# Reading an interface one substitution at a time: a minibinder on acylphosphatase

## The starting complex

The target is acylphosphatase, a small enzyme that hydrolyses acyl phosphates. The binder is an 83-residue helical minibinder. Everything here about structure and binding is calculated; none of it has been tested at the bench.

Target sequence: MSDDERATSDDGRVRAHVHVTGRVQGVFYRASTRDAARERGVDGWVRNLDDGRVEAVFEGPGDAVEAMVEWCETGSPAASVEGVDVASEAPEGITGFEIRR

Starting binder sequence: SLEITEKALKEVKELKEQIKQIKEQVKQGKVSKKLYNKAEDIEVKIFDIMKKYNYYSLPNSAKKEFKKLIEEYIELSELLEQQ

Predicted complex (target, then binder):
């Protein structure tokens, strides 16, 4: 059993890379995501994609990142989320949460 | 509180004017990536000023102006989707 995979790379931080599908642009989704992430102490970023999706990265404590992923299922009040695709990634040490272009 | 309300309404008016100018450019066929970016920035600014001025504690007349701004932004968003 490889203990290195569990012990050396994880200070309790996880990283989730998320793609959100639905009516999620033009409905304050990015600003709401930034606010929700900052309230939860989650680092990362969020942006609109040219194909109409919203893309986000959440990095931080596992429970806080999971809460943000769950939050994405609802999003902003005006949003109509049809799907949330989540991929796990190795943490990159990002600090702060910002809206990107 | 009256000073805060006046500042909020000033920013609402400024954003309404920016939306109007973008709508005019779209109607003239001047749609570009830069114009989409401006519209996306206005969306964030609306959210930010609602928080900055504590929207829920504003007088109803000021809340009404924010609601009009949001409606005008939604109309712009729909217009841009048709491009």
């Amino acid at each position: 059993m490889s203990d290195d995979e569990r012990a050396t790379s994880d200070d309790g931080r996880v990283r989730a890379h998320v793609h959100v599908t639905g009516r999620v642009q033009g409905v304050f989704y990015r600003a709401s995501t930034r606010d929700a992430a900052r309230e939860r102490g989650v680092d990362g970023w969020v942006r609109n994609l040219d194909d109409g999706r919203v893309e986000a990265v959440f990095e931080g404590p596992g429970d806080a990142v999971e809460a943000m992923v769950e939050w994405c299922e609802t999003g902003s009040p005006a949003a109509s989320v049809e799907g949330v695709d989540v991929a796990s990634e190795a943490p990159e040490g990002i600090t702060g949460f910002e809206i990107r272009r | 509180s009256l000073e805060i309300t006046e500042k909020a309404l000033k920013e609402v008016k400024e954003l309404k004017e920016q939306i109007k100018q973008i709508k005019e450019q779209v109607k003239q066929g001047k749609v570009s990536k830069k114009l989409y970016n401006k519209a996306e920035d206005i969306e964030v600014k609306i959210f930010d000023i609602m928080k900055k001025y504590n929207y829920y504690s504003l007088p109803n007349s000021a809340k009404k102006e924010f609601k009009k701004l949001i409606e005008e932004y939604i109309e712009l968003s729909e217009l841009l989707e048709q491009q």

Helix 2 of the binder supplies most of the modelled interface. Its acids face a target surface rich in arginine: the binder's Glu40 and Glu43 pair with the target's Arg30, Asp41 with Arg101, and Asp48 with Arg34. Its lysines do the reverse, Lys33 pairing with the target's Asp50 and Lys51 with Asp35. Between these charges lie greasy contacts. The binder's Val44 rests on the target's Ile99, while Ile46 and Phe47 cover Phe28. Helix 3 adds Ile70 against the target's Phe28 and Tyr73 against Gly26.

Each mutant below is compared with the parent, meaning the best design so far. A mutant predicted to bind better becomes the new parent; otherwise the parent stays as it is.

## The connecting loop and the length of helix 2

If Ser57 to Lys goes ahead, the parent will be matched as a binder of the target, according to the prediction. The parent is kept. Ser57 sits in the loop between helices 2 and 3 and has no lasting contact with the target, and Lys57 finds none either. The binder's Glu40 loses its packing against the target's Arg30, but its other contacts there remain. A site this detached from the target probably has little influence on binding.

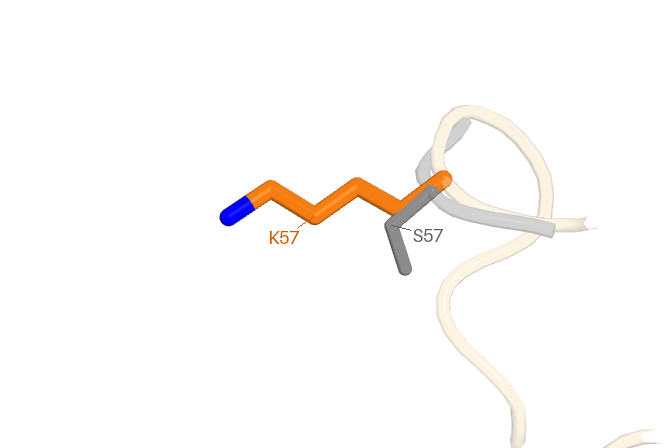
Ser57 to Lys, with the old side chain in gray and the new one in orange; no target residue (these would be blue) is close enough to be drawn. Only one of the repeated predictions is pictured each time, with dashes for its possible hydrogen bonds; the text counts only contacts that most of the models share.

The double mutant Glu43 to Gln with Ser77 to Asp probably impairs binding, and the predicted loss is large. The parent is kept. In the parent, Glu43 lies mid-helix 2, packs on the target's Gly26 and Phe28, hydrogen-bonds to the backbone of Val27 and Phe28, and forms a salt bridge with Arg30. Ser77, on helix 3, only grazes Gly26. The mutant's modelled placement is too uncertain for its new contacts to be read. Gln is close to Glu in size but has no charge to offer Arg30, which may contribute; the pair does not show which substitution does the harm.

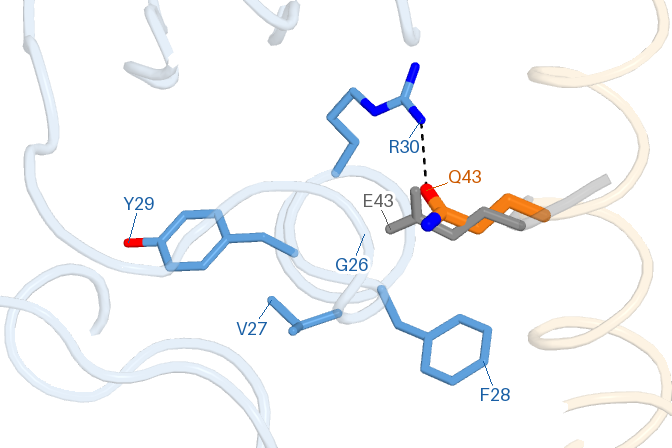
The Glu43 to Gln substitution beside the target's Gly26, Val27, Phe28, Tyr29 and Arg30.

Binding to the target under Lys51 to Tyr is predicted to be impaired, again by a large margin, so the parent stays. Lys51, towards the end of helix 2, packs on the target's Asp35 and forms a salt bridge with it. Tyr51 makes no steady contact. Elsewhere, the binder's Lys33 loses its salt bridge with the target's Asp50, while Glu40 gains one with Arg101. Tyr is bulky and carries no positive charge for Asp35, but the contacts do not settle which of these matters more.

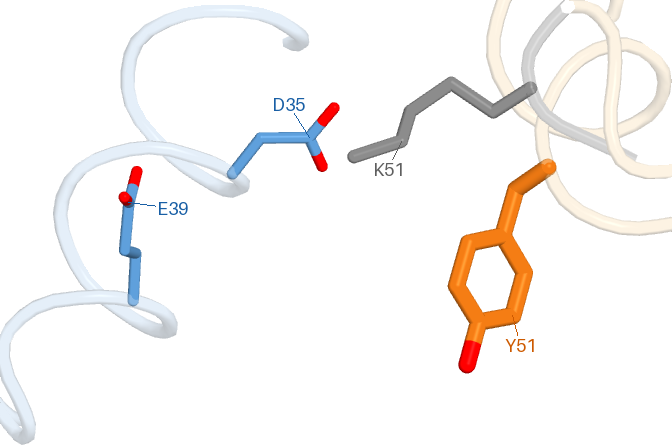
Lys51 to Tyr, with the target's Asp35 and Glu39 drawn.

## Helix 3 beside Gly26, and position 47 on helix 2

Per the model, Tyr73 to Asn probably boosts affinity for the target. The mutant becomes the new parent, and Asn73 is carried forward. Tyr73 packs on the target's Gly26 from helix 3; Asn73 gives that up and makes only slight contact with the target's Phe28. The contacts alone do not explain the predicted gain, since the substitution appears to remove more than it adds.

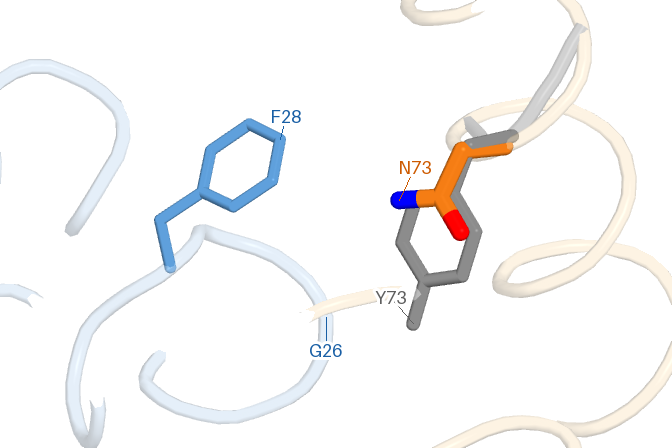
Tyr73 to Asn, near the target's Gly26 and Phe28.

Entry type: variant. Change: Phe47 to Arg. Predicted verdict: strongly destabilizing for binding. The parent is unchanged. Phe47 spreads over the target's Phe28, Ala31, Ser32 and Asp35, whereas Arg47 keeps only the packing on Ala31. The binder's Ile70 and Asn73 now pack on Phe28, and Glu40 gains a salt bridge with Arg101, yet the prediction still falls sharply. A likely reason is that a long, charged chain is a poor replacement for an aromatic ring on this largely greasy patch.

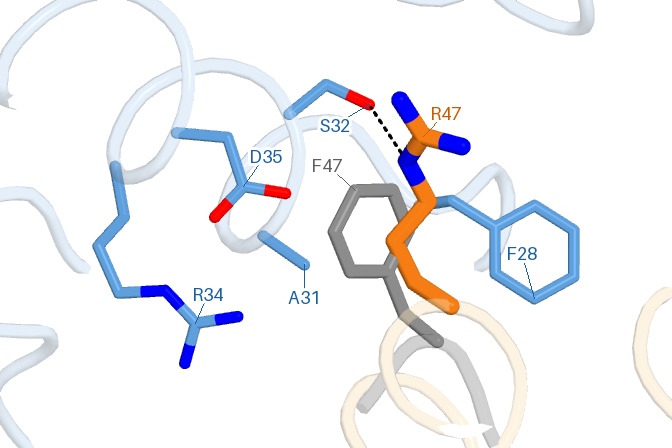
Phe47 to Arg, facing the target's Phe28, Ala31, Ser32, Arg34 and Asp35.

## The acids that face arginine

After Asp41 to Asn, the binder is predicted to bind the target more loosely, and the parent is kept. Asp41, on helix 2, forms a salt bridge with the target's Arg101; Asn41 has no steady contact. The binder's Glu40 also loses its packing on Arg30, and Phe47 its packing on Ser32. Asn is almost the same size as Asp, so the missing negative charge is the likely cause.

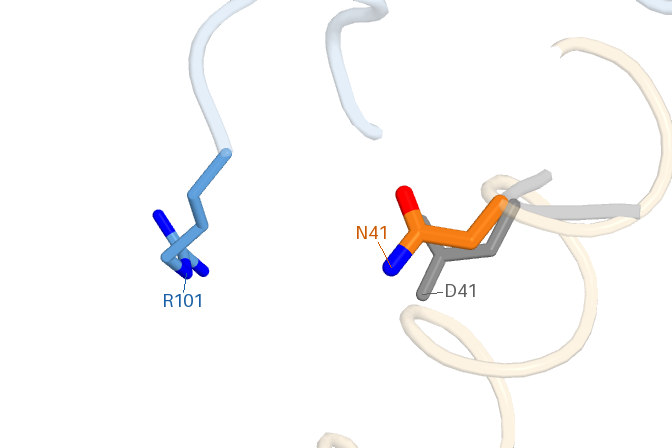
Asp41 to Asn, opposite the target's Arg101.

If Asp41 to Tyr goes ahead, the parent is predicted to remain the better binder of the target, by a large margin. It stays in place. The salt bridge with the target's Arg101 disappears here too, and Tyr41 settles on nothing. Next to it, the binder's Glu40 loses its backbone hydrogen bond to Arg30, along with its packing on and hydrogen bond to Asn48. Ile70 does gain packing on Phe28. Tyr removes the charge and adds bulk, and that bulk may disturb the neighbouring Glu40.

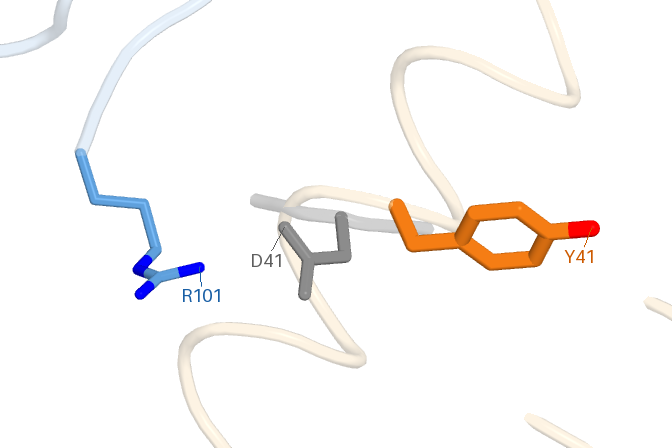
Asp41 to Tyr, opposite the target's Arg101.

The double mutant Glu40 to Ala with Ser77 to Asp is predicted to impair binding, so neither substitution is carried forward. In the parent, Glu40 does several jobs: it packs on the target's Arg30 and Asn48, forms a salt bridge with Arg30 and hydrogen-bonds to Asn48. Ala40 keeps only the hydrogen bond that the binder's backbone makes to Arg30. Asp77 grazes Gly26 just as Ser77 does. The visible losses are all at position 40, where Ala is too short and lacks charge, but the pair cannot rule out a cost from Asp77.

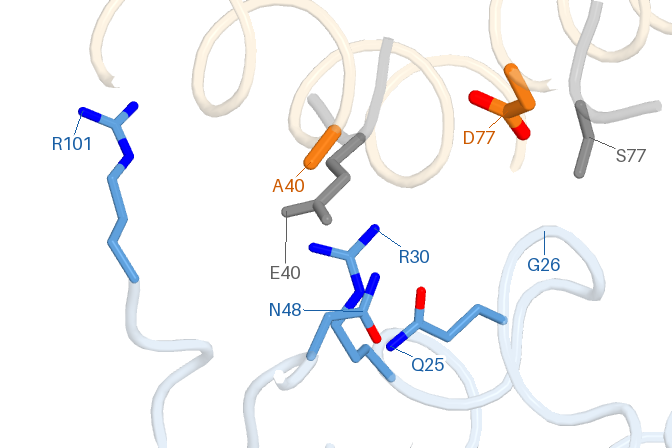
Glu40 to Ala and Ser77 to Asp, with the target's Gln25, Gly26, Arg30, Asn48 and Arg101.

Binding to the target under Asp41 to Tyr plus Asp48 to Trp is predicted to be badly impaired, and the parent is retained. The parent's two acids form salt bridges with separate arginines on the target, Asp41 with Arg101 and Asp48 with Arg34. Neither new side chain has a trustworthy modelled position. Both substitutions swap a negative charge for a large aromatic ring. Because Tyr41 alone already carries a large predicted cost, the effect of Trp48 remains unknown.

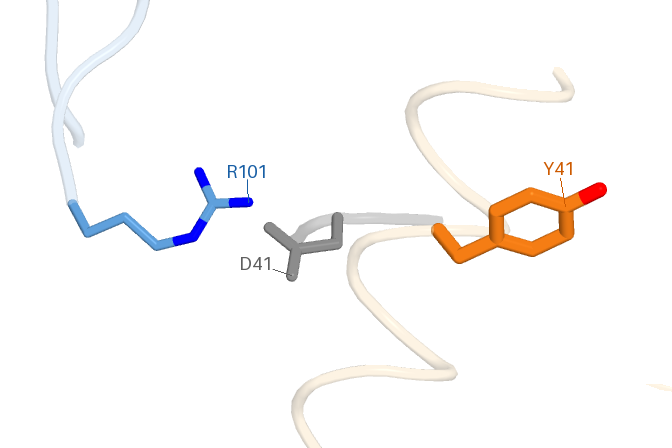
The Asp41 to Tyr substitution from the double mutant, with the target's Arg101.

## Along helix 2, from Asn37 to Phe47

Per the model, Asn37 to Tyr probably does not alter affinity for the target, and the parent is kept. Asn37, near the start of helix 2, packs on the target's Arg101, and Tyr37 does the same. The preserved contact fits the unchanged prediction: the extra ring seems to add nothing of value.

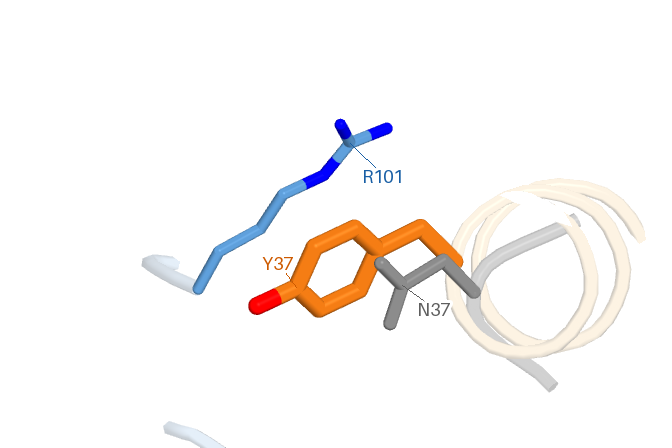
Asn37 to Tyr, beside the target's Arg101.

Entry type: variant. Change: Glu40 to Gln with Phe47 to Asn. Predicted verdict: strongly destabilizing for binding. The parent stays. Glu40 brings its contacts with the target's Arg30 and Asn48, and Phe47 its broad packing on Phe28, Ala31, Ser32 and Asp35. The mutant's pose is not reliable enough to show what replaces them. One substitution removes a negative charge and the other an aromatic ring, either of which could hurt, and the pair does not separate them.

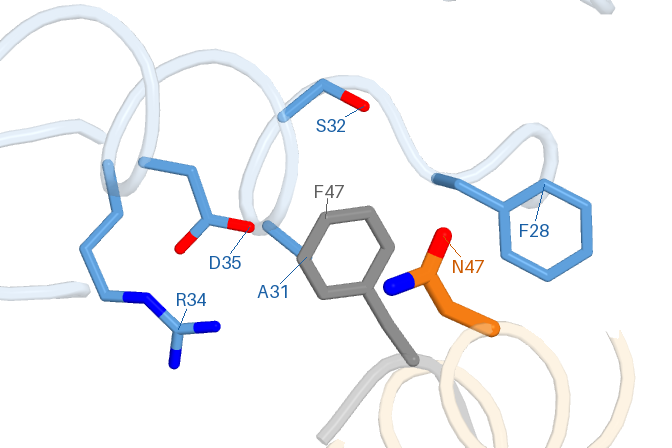
The Phe47 to Asn substitution, with the target's Phe28, Ala31, Ser32, Arg34 and Asp35.

After Val44 to Asn, the binder is expected to bind the target far more loosely, and the parent is kept. Val44 sits in the middle of helix 2 and packs on the target's Ile99. The model gives no dependable position for Asn44. Polar Asn is a poor match for a greasy isoleucine, which is the probable source of the loss.

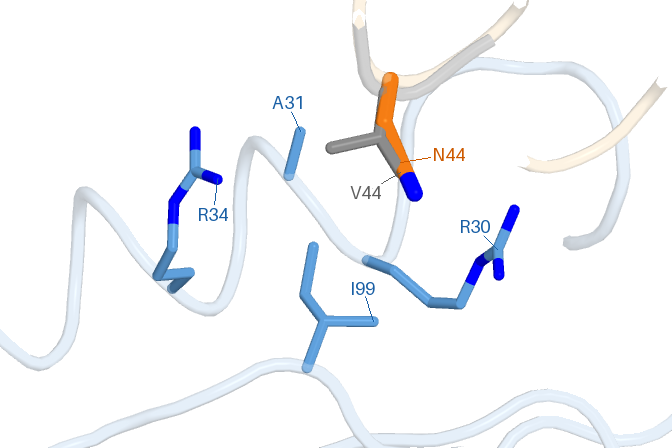
Val44 to Asn, near the target's Arg30, Ala31, Arg34 and Ile99.

## The end of helix 3, and the Arg30–Arg101 side

If Ser77 to His goes ahead, the parent will be outperformed as a binder of the target, the model predicts. His77 is therefore carried forward alongside Asn73 in a new parent. Ser77 only brushes the target's Gly26, whereas His77 packs on it. Other binder residues also gain contacts: Asn73 hydrogen-bonds to the backbone of Gly26, Ile70 packs on Phe28, and Glu40 adds a salt bridge with Arg101. The larger, aromatic His probably fills space that Ser leaves open.

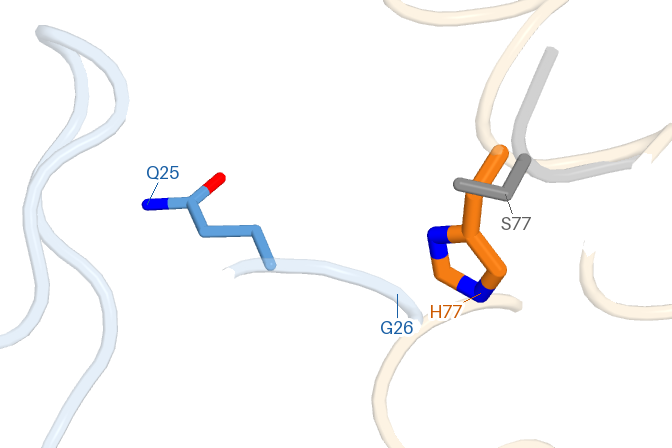
Ser77 to His, with the target's Gln25 and Gly26.

Asn37 to Glu is predicted to make no real difference to binding, so the parent is retained. Asn37 packs on the target's Arg101 and hydrogen-bonds to it. Glu37 keeps the packing and exchanges the hydrogen bond for a salt bridge. The new charge pair brings no predicted benefit, perhaps because the binder's Asp41 and Glu40 already supply Arg101 with negative charge.

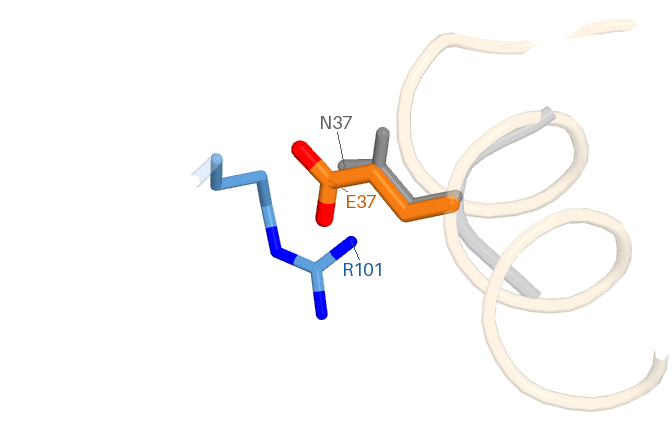
Asn37 to Glu, beside the target's Arg101.

Binding to the target under Glu40 to Lys is predicted to be impaired, with a large loss, and the parent is kept. Glu40 now forms salt bridges with both Arg30 and Arg101 of the target, as well as its contacts with Asn48. Lys40 retains packing on Arg30 and the backbone hydrogen bond to it, but loses both salt bridges and everything at Asn48. Placing a positive charge among arginines likely replaces attraction with repulsion.

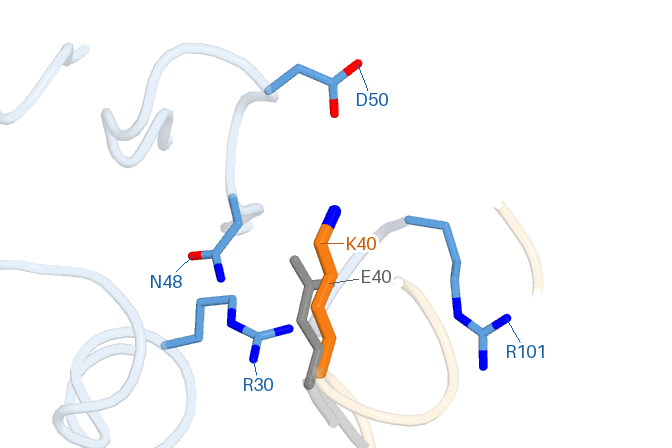
Glu40 to Lys, among the target's Arg30, Asn48, Asp50 and Arg101.

## Both helices around Phe28, and the end of helix 2

Per the model, the double mutant Phe47 to His with Ile74 to Phe probably boosts affinity for the target. Both substitutions are carried forward in a new parent. On helix 2, Phe47 packs on the target's Phe28, Ala31, Ser32 and Asp35; His47 keeps Ala31 and Ser32 and adds a hydrogen bond to Asp35. On helix 3, Ile74 hardly meets Gly26, while Phe74 packs on Val27, Phe28 and Ala78. The pair thus seems to exchange one aromatic contact with Phe28 for another and to gain a polar one, though the credit cannot be divided between them.

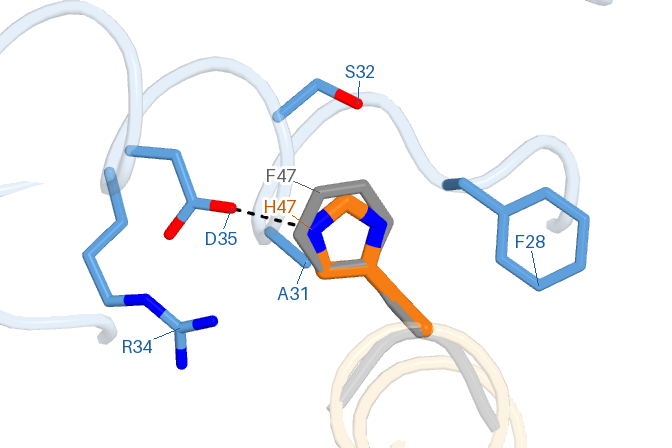
The Phe47 to His substitution, with the target's Phe28, Ala31, Ser32, Arg34 and Asp35.

Entry type: variant. Change: Lys51 to His. Predicted verdict: neutral for binding. The parent is kept. Lys51 forms a salt bridge with the target's Asp35, and His51 makes no steady contact. Losing this salt bridge therefore seems tolerable by itself, which suggests that the harm predicted for Tyr51 comes from more than the missing charge.

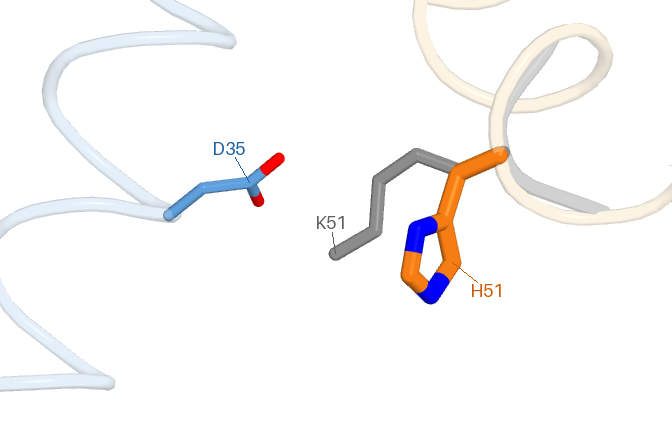
Lys51 to His, near the target's Asp35.

## The best design

The best design overall is the parent that carries four substitutions: Phe47 to His, Tyr73 to Asn, Ile74 to Phe and Ser77 to His. It is predicted to bind far better than the starting design, and its modelled interface is confident.

Final binder sequence: SLEITEKALKEVKELKEQIKQIKEQVKQGKVSKKLYNKAEDIEVKIHDIMKKYNYYSLPNSAKKEFKKLIEENFELHELLEQQ

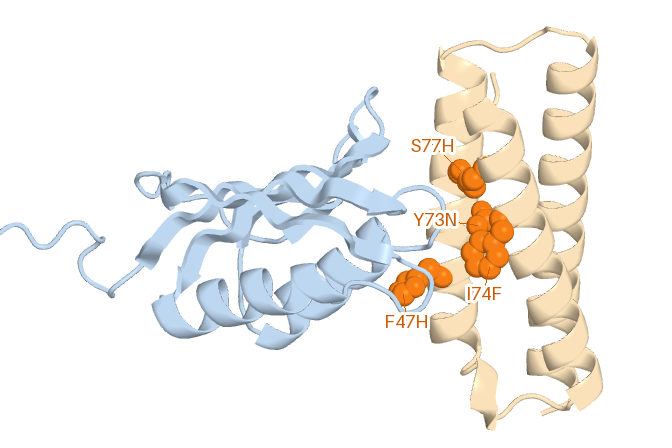
The whole final complex, with the target in pale blue, the binder in pale orange and the side chains that differ from the start as orange spheres.

## What this target wants from a binder

The predictions favor a helix that sets acids against the target's arginines. Position 41 needs a negative charge for Arg101: both Asn and Tyr are predicted to weaken binding there. Position 40 favors Glu, which reaches Arg30, Arg101 and Asn48; Lys is clearly disfavored, while Ala and Gln are tested only alongside other substitutions. Glu43 and Asp48 make similar charge contacts and are sensible to keep, though neither is tested alone.

Between the acids, the surface wants greasy or aromatic side chains. Position 44 calls for something like Val against Ile99, not polar Asn. Position 47 suits an aromatic: Phe is favored, and so is His when Phe74 is also present, but Arg is strongly disfavored. On helix 3, His77 is favored against Gly26, and Asn73 is favored over Tyr for reasons the contacts leave unclear. Phe74 looks promising against Val27, Phe28 and Ala78, with the caution that it arrives together with His47.

Other positions are more forgiving. Asn, Tyr and Glu are predicted to be roughly equivalent at position 37, and Lys57 in the loop is expected to change little. Position 51 is predicted to accept Lys or His but not Tyr. The main things to avoid are positive charge beside the arginines, polar groups against Ile99, and the loss of the acid at position 41.